# Interface variants of a minibinder against the Prevent-host-death protein

The target was the Prevent-host-death protein from Enterobacterales.

Target sequence: MNTISQKKARDLLSNPENFEGGLFITKNGISELFIQPVAEREREQADRNAERQAMALLKIAMLSKKDIMDGRKMTPEEALRRRRECRT

Starting binder sequence: NREEKIVKEAFKIIIEELGKGYLYHVRKFLDKTKEILESPSTPKIIKEIVKEALKENIDGLYELVEEQIEKPKVRKYVNELLDELEALLN

The predicted pose of the binder on its target:
Amino acid sequence: MNTISQKKARDLLSNPENFEGGLFITKNGISELFIQPVAEREREQADRNAERQAMALLKIAMLSKKDIMDGRKMTPEEALRRRRECRT
Amino acid sequence: NREEKIVKEAFKIIIEELGKGYLYHVRKFLDKTKEILESPSTPKIIKEIVKEALKENIDGLYELVEEQIEKPKVRKYVNELLDELEALLN
């Protein structure tokens, strides 16, 4: 955990680059603030959202594959197709 | 790059499942794709990744829908969803 005191943080505030990577700011040894450049926070939030969306698509795709392999669940469309032997 | 690989793999799986005639998750997948592309809160980078994957697969999806979906109402619904998705590529 990257931490600095309130006193030191005041010395660094004039230059946002001093806070790259994010810094926890302590008061009496207790972390009270977290400071990072806004552009860095925005990049991190966008990256997390992008990862979440990609994983959501993959999850949906994998659920189809898992259900069929496990045989646990058959959709009404699938049940009708199996009676006609169109499962390939 | 990691997200690109994940999205491309997801489309590959969905194409394989549609080619086998399994429709439930294909529809959910296309609905989610539309949500990603339409939402103003979705980051541009993932929208572009999804658009590129969709461009690569959209013609194949139309072909498989015509080949694999027998019920006219279901086929019409999925074709309309593909039409909406194709419009979002511009």

All structures and outcomes described here were predicted by computation, and none was measured in an experiment.

## Round 1: H25L

Introducing H25L into the binder was predicted to lower its affinity sharply. In the starting design, H25 on helix 2 lay against target residues I60, L63 and S64, whereas the leucine variant could not be placed reliably on the target. Leucine might seem suited to this largely nonpolar patch, so the loss suggested that the shape or polarity of histidine mattered. The starting design remained the parent sequence.

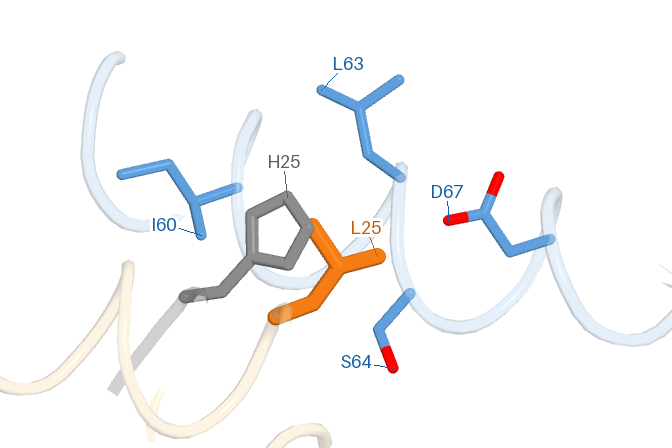
H25L beside target residues I60, L63, S64 and D67, with the old side chain in gray, the new one in orange and the target's residues in blue. These views use one predicted model apiece and draw its polar contacts as dashes; the description keeps to bonds found in a majority of the models.

## Round 2: R2K and E17M

The variant carrying R2K and E17M was predicted to bind about as strongly as the parent sequence. On helix 1, K2 preserved the salt bridge that arginine had made with target E51. M17 kept the glutamate's contacts with target K65 and I68 and added S64, while binder Y22 reached target K73. The extra contacts brought no evident benefit, and neither edit was kept.

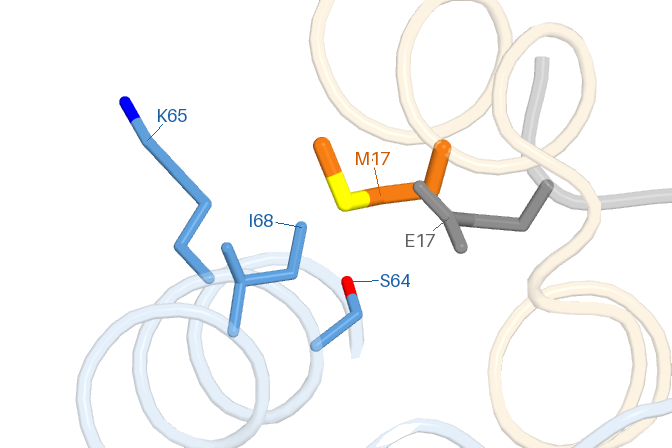
E17M with target residues S64, K65 and I68.

## Round 3: K32S

In the model, K32S appeared to leave the binder far worse at binding the target. K32, on helix 2, had formed a hydrogen bond with target Q53 while resting against L57 and I60. Serine was probably too short to supply either the distant polar group or the hydrocarbon stretch of lysine. No dependable binding arrangement emerged, and the edit was discarded.

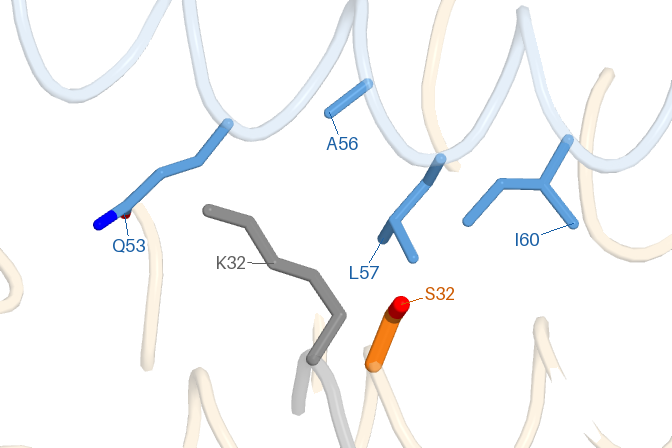
K32S with target residues Q53, A56, L57 and I60.

## Round 4: E17S and H25L

Compared with the parent sequence, E17S and H25L together produced looser predicted binding. Binder E17 had touched target K65 and I68, and H25 had covered target I60, L63 and S64, but the variant's position was too uncertain to assign new contacts. H25L had already been harmful alone and could account for the decline, leaving the effect of serine unresolved. The pair was dropped.

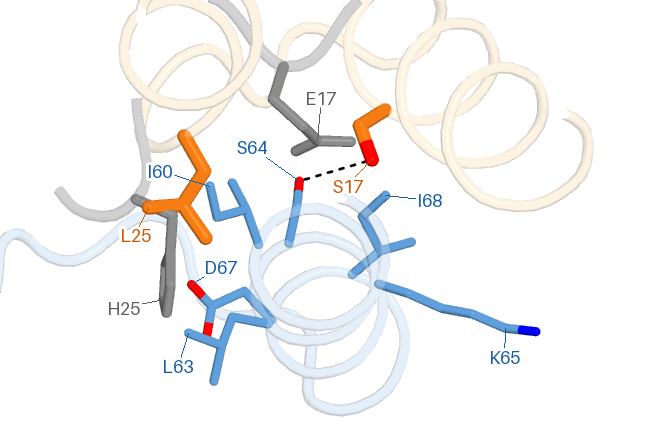
H25L and E17S with target residues I60, L63, S64, K65, D67 and I68.

## Round 5: K32F and I46F

K32F and I46F made the binder bind far worse, according to the prediction. Phenylalanine could not reproduce the hydrogen bond from K32 to target Q53, and on helix 3 a ring may have been too bulky where I46 had met target A50. Without a reliable model of the complex, both explanations remained inferences. Neither edit was retained.

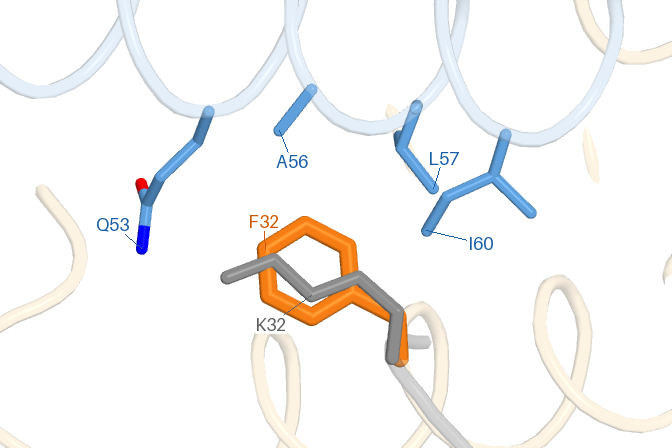
K32F with target residues Q53, A56, L57 and I60.

## Round 6: H25N and P43Y

Introducing H25N and P43Y lowered the binder's computed affinity. Asparagine offered a smaller polar group to the target patch around L63 and S64, while tyrosine replaced a rigid loop proline that had rested on target A46 and N49. Either change could have disturbed the fit, but the variant's placement was too doubtful to tell. The parent sequence was unchanged.

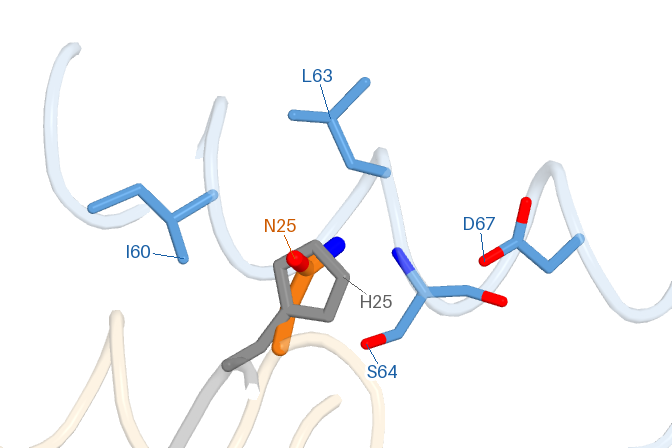
H25N with target residues I60, L63, S64 and D67.

## Round 7: E3R and S41V

The variant with E3R and S41V was expected to bind about as strongly as the parent sequence. E3, on helix 1, had contacted target A50, E51 and A54, bringing its negative charge close to that of E51. Arginine kept both alanine contacts and formed a salt bridge with target D47, while binder loop position 41 only grazed target N49 before and after. The contacts did not explain why better charge pairing gave no gain. Both edits were set aside.

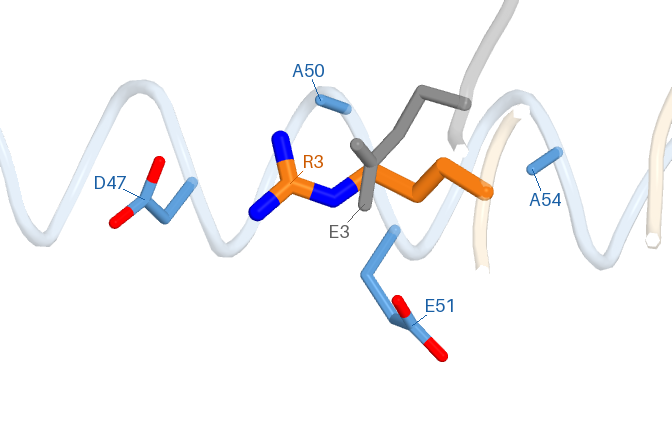
E3R with target residues D47, A50, E51 and A54.

## Round 8: Y22W and H25V

As modelled, Y22W and H25V left the binder worse at binding the target. Binder Y22, in the loop before helix 2, had leaned on target I68. Tryptophan added bulk there, while the short, branched valine probably could not cover target I60, L63 and S64 as histidine had. The new contacts could not be established, and the pair was rejected.

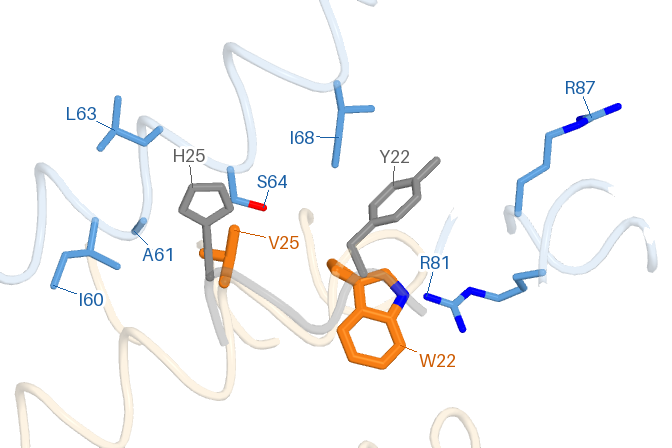
H25V and Y22W, laid onto the pose of the parent sequence, with target residues including I60, L63, S64 and I68.

## Round 9: E3N and Y77E

Relative to the parent sequence, E3N and Y77E produced tighter predicted binding. N3 retained only the contact with target A54, but no longer held a negative charge beside target E51. Binder position 77, on helix 4, made no persistent target contact with either residue. Relief of repulsion was plausible, yet E3R had also removed that charge without a gain, so neither edit could be credited alone. Both entered the new parent sequence.

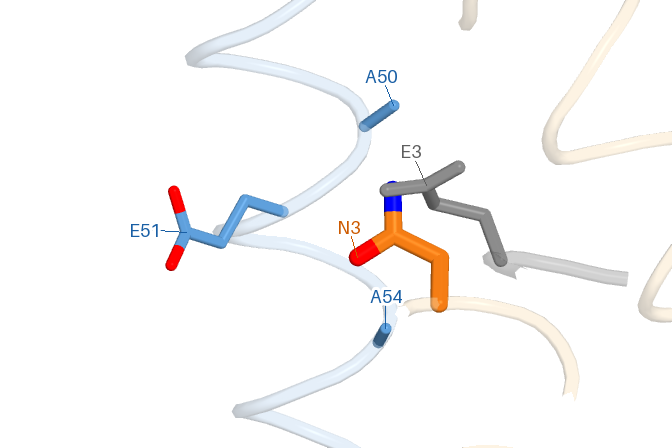
E3N with target residues A50, E51 and A54.

## Round 10: I13E and Y24Q

I13E and Y24Q were predicted to make the binder bind far worse. In the parent sequence, I13 on helix 1 lay against target A61 and K65, and Y24 on helix 2 against target P76 and L80. Burying a charge and removing an aromatic ring could each have weakened this packing, although no trustworthy arrangement was obtained for the variant. Neither edit was carried forward.

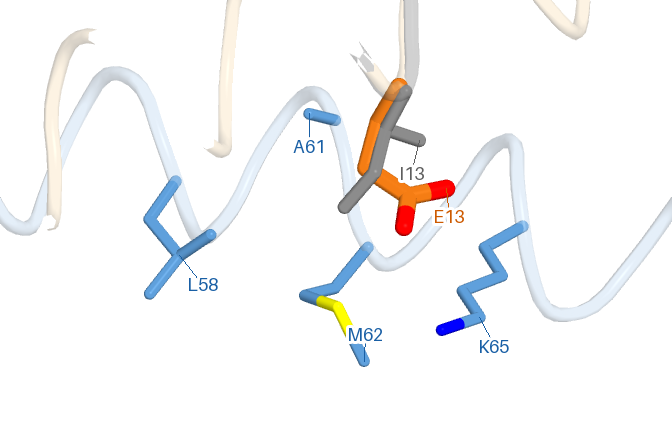
I13E, laid onto the pose of the parent sequence, with target residues L58, A61, M62 and K65.

## Round 11: K20A

Introducing K20A left the computed affinity about the same. K20, at the end of helix 1, had only brushed target I68 and K73, so alanine, which made no lasting contact, probably gave up little. Elsewhere, binder Y24 met target M74 and binder K28 met target I60, while binder R27 approached the similarly charged target R83. Lysine was retained.

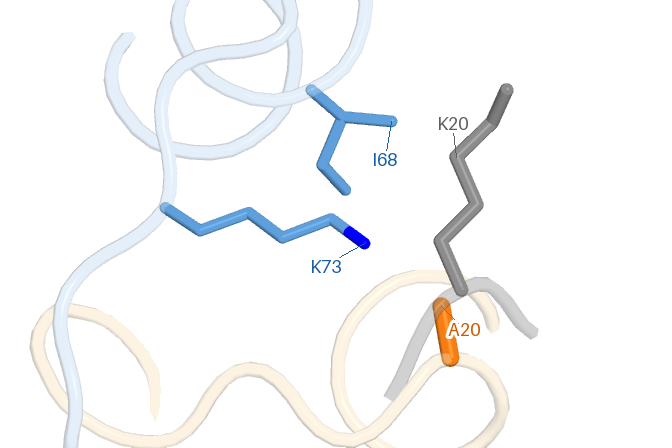
K20A with target residues I68 and K73.

## Round 12: H25W and K28W

The variant bearing H25W and K28W was predicted to bind much less strongly. Binder H25 had sat against target L63 and S64, while K28 had scarcely reached target I60. Two large rings about one turn apart may have crowded this face of helix 2, but the complex was too uncertain to confirm it. Both edits were discarded.

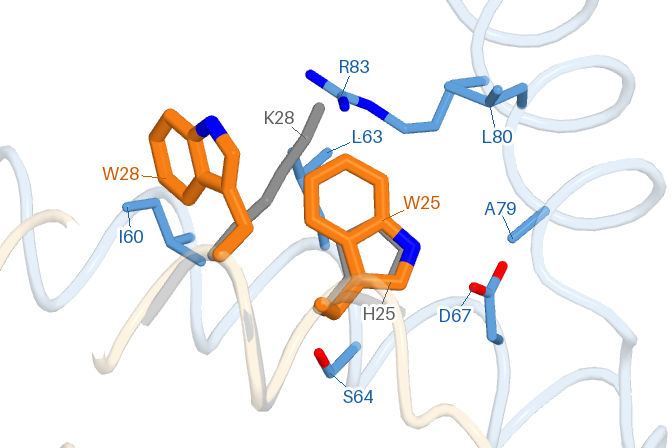
H25W and K28W, laid onto the pose of the parent sequence, with target residues including I60, L63, S64 and D67.

## Round 13: E17S and V74H

In the model, E17S and V74H appeared to leave the binder better at binding the target. In the parent sequence, E17 both pressed against target S64 and formed a hydrogen bond with it. Serine kept that bond with a smaller, neutral side chain, which may have been easier to accommodate. Binder position 74, on helix 4, had no stable target contact before or after, although an indirect contribution could not be excluded. This variant became the parent sequence.

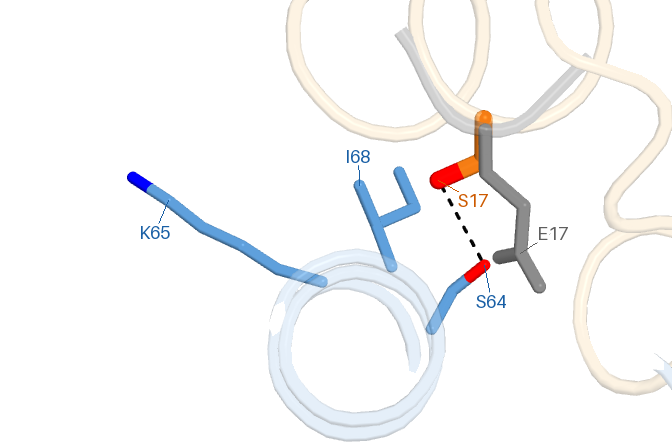
E17S with target residues S64, K65 and I68.

## Round 14: R2I and H25G

Against the parent sequence, R2I and H25G produced looser modelled binding. Isoleucine lost the salt bridge from R2 to target E51. H25, which by now formed a hydrogen bond with target D67 as well as touching L63 and S64, gave way to a glycine that merely skimmed target I60 and S64. Either loss could have contributed, and neither edit was kept.

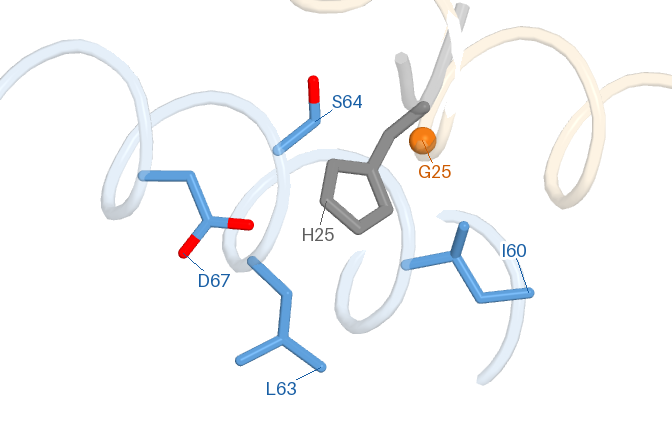
H25G with target residues I60, L63, S64 and D67.

## Round 15: H74Q

H74Q made no appreciable difference to predicted binding. Neither histidine nor glutamine held a consistent target contact from this helix 4 position, suggesting that the histidine ring was not specifically required at this stage. The parent sequence kept H74.

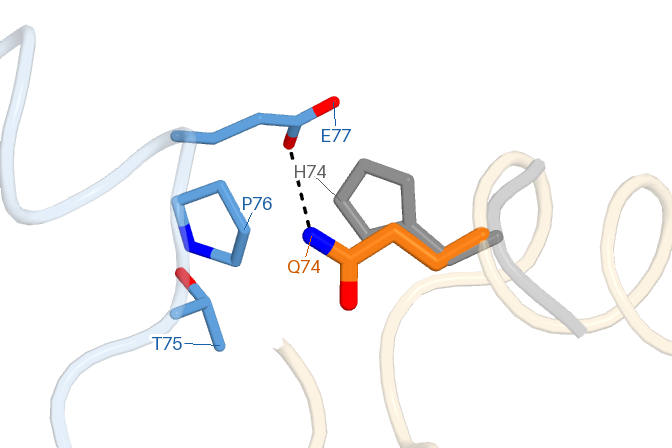
H74Q with target residues T75, P76 and E77.

## Round 16: A10G and Y22I

Introducing A10G and Y22I greatly lowered the predicted affinity. The methyl group of binder A10 had fitted against target L57 and L58, whereas glycine made only glancing contact with L58 and A61 and may also have destabilized helix 1. I22 still touched target D67 and I68, as tyrosine had. Binder K32 lost its hydrogen bond to target Q53, and new contacts from binder E16 to target I68 and binder P43 to target A50 evidently did not compensate. The pair was rejected.

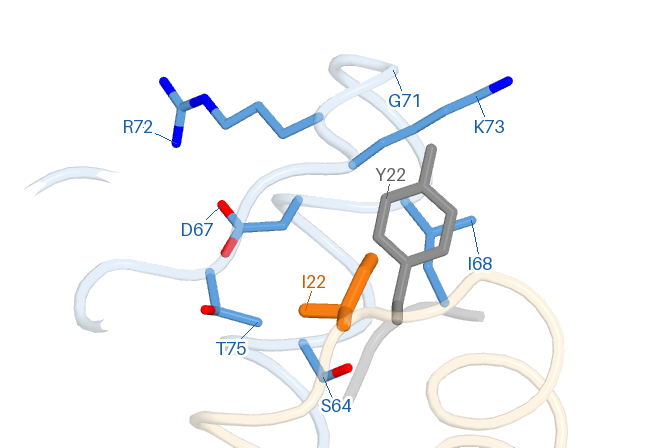
Y22I with target residues including D67, I68, R72 and K73.

## Round 17: H25R and P40S

The variant with H25R and P40S was expected to bind about as strongly as the parent sequence. Arginine maintained the contacts with target L63 and S64 and replaced the hydrogen bond to D67 with a salt bridge. Binder Y22 gained contact with target S64 and a hydrogen bond to D67, while loop position 40 still had no regular partner on the target. Arginine thus seemed able to fill both the packing and polar roles of histidine, but neither edit was adopted.

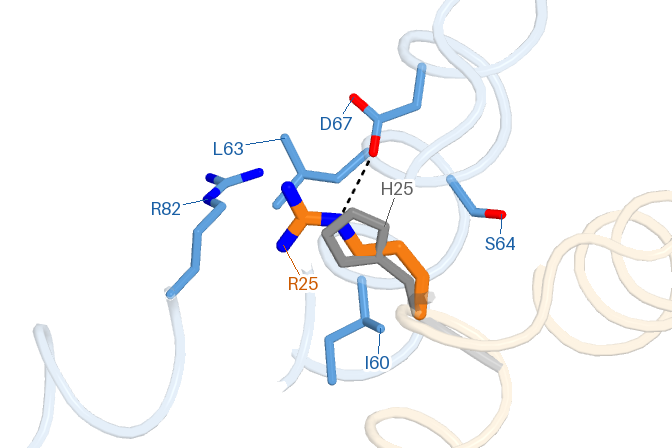
H25R with target residues I60, L63, S64, D67 and R82.

## Round 18: R27L

Compared with the parent sequence, R27L produced tighter predicted binding. Arginine had made no sustained target contact from helix 2, whereas leucine settled against target A79, L80 and R83. Binder L23 also gained contacts with target P76 and A79, and binder K20 formed a backbone hydrogen bond with target K73. Leucine probably suited this largely nonpolar surface while removing a positive charge near target R83. The edit was carried forward.

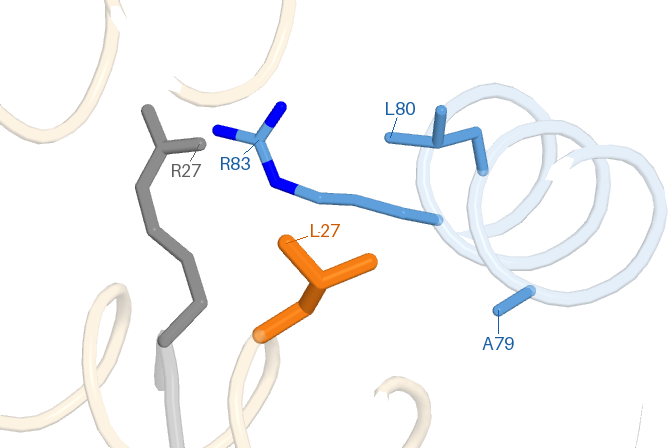
R27L with target residues A79, L80 and R83.

## Round 19: I6M and L23M

With I6M and L23M, the binder was predicted to bind much as before. On helix 1, M6 covered target A54, M55 and L58, as isoleucine had. On helix 2, M23 kept the contacts with target P76 and A79 and added L80. Both sites appeared to tolerate another hydrophobic side chain of similar size, and the parent sequence was left unchanged.

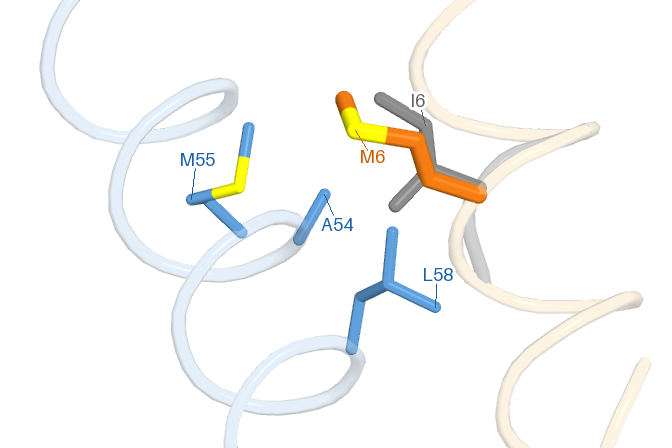
I6M with target residues A54, M55 and L58.

## The final design and the preferences of the target

The best design came from round 18. It carried E3N, E17S, R27L, V74H and Y77E and was predicted to bind far better than the start, with a confidently modelled interface.

Final binder sequence: NRNEKIVKEAFKIIIESLGKGYLYHVLKFLDKTKEILESPSTPKIIKEIVKEALKENIDGLYELVEEQIEKPKHRKEVNELLDELEALLN

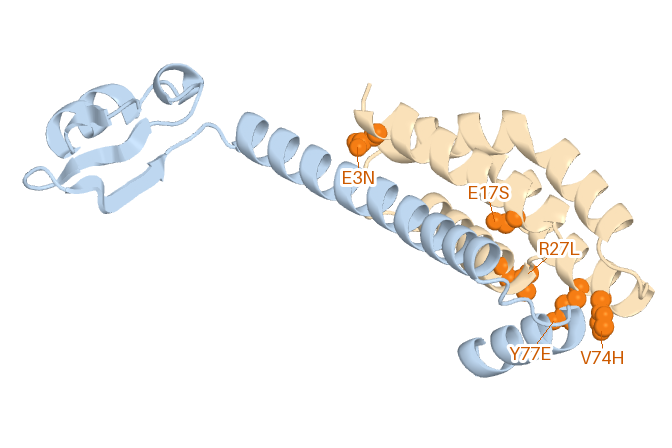
The whole final complex, with the target in pale blue, the binder in pale orange and the side chains that differ from the start as orange spheres.

The predictions favored a hydrophobic binder face, formed by I6, V7, A10, I13, I14, F29 and I36, against the target helix from A54 to A61. Binder L23, Y24 and L27 extended this packing to the target stretch from M74 to R83, where leucine at position 27 gave the only gain traceable to a single edit. In the final model, binder H74, E77 and V78 also met target L80, and binder D31 and E77 formed salt bridges with target R83 and R84, respectively.

Beside these surfaces, the predictions favored side chains that combined packing with a polar bond: lysine at binder position 32 for target Q53, and histidine or arginine at 25 for target D67. A positive residue at binder position 2, asparagine at 3 and serine at 17 were supported only by paired edits. The clearest changes to avoid were leucine at 25 and serine at 32. Paired edits further argued against glycine at 10, a negative charge at 13, and large aromatic replacements at 25, 28 and 32.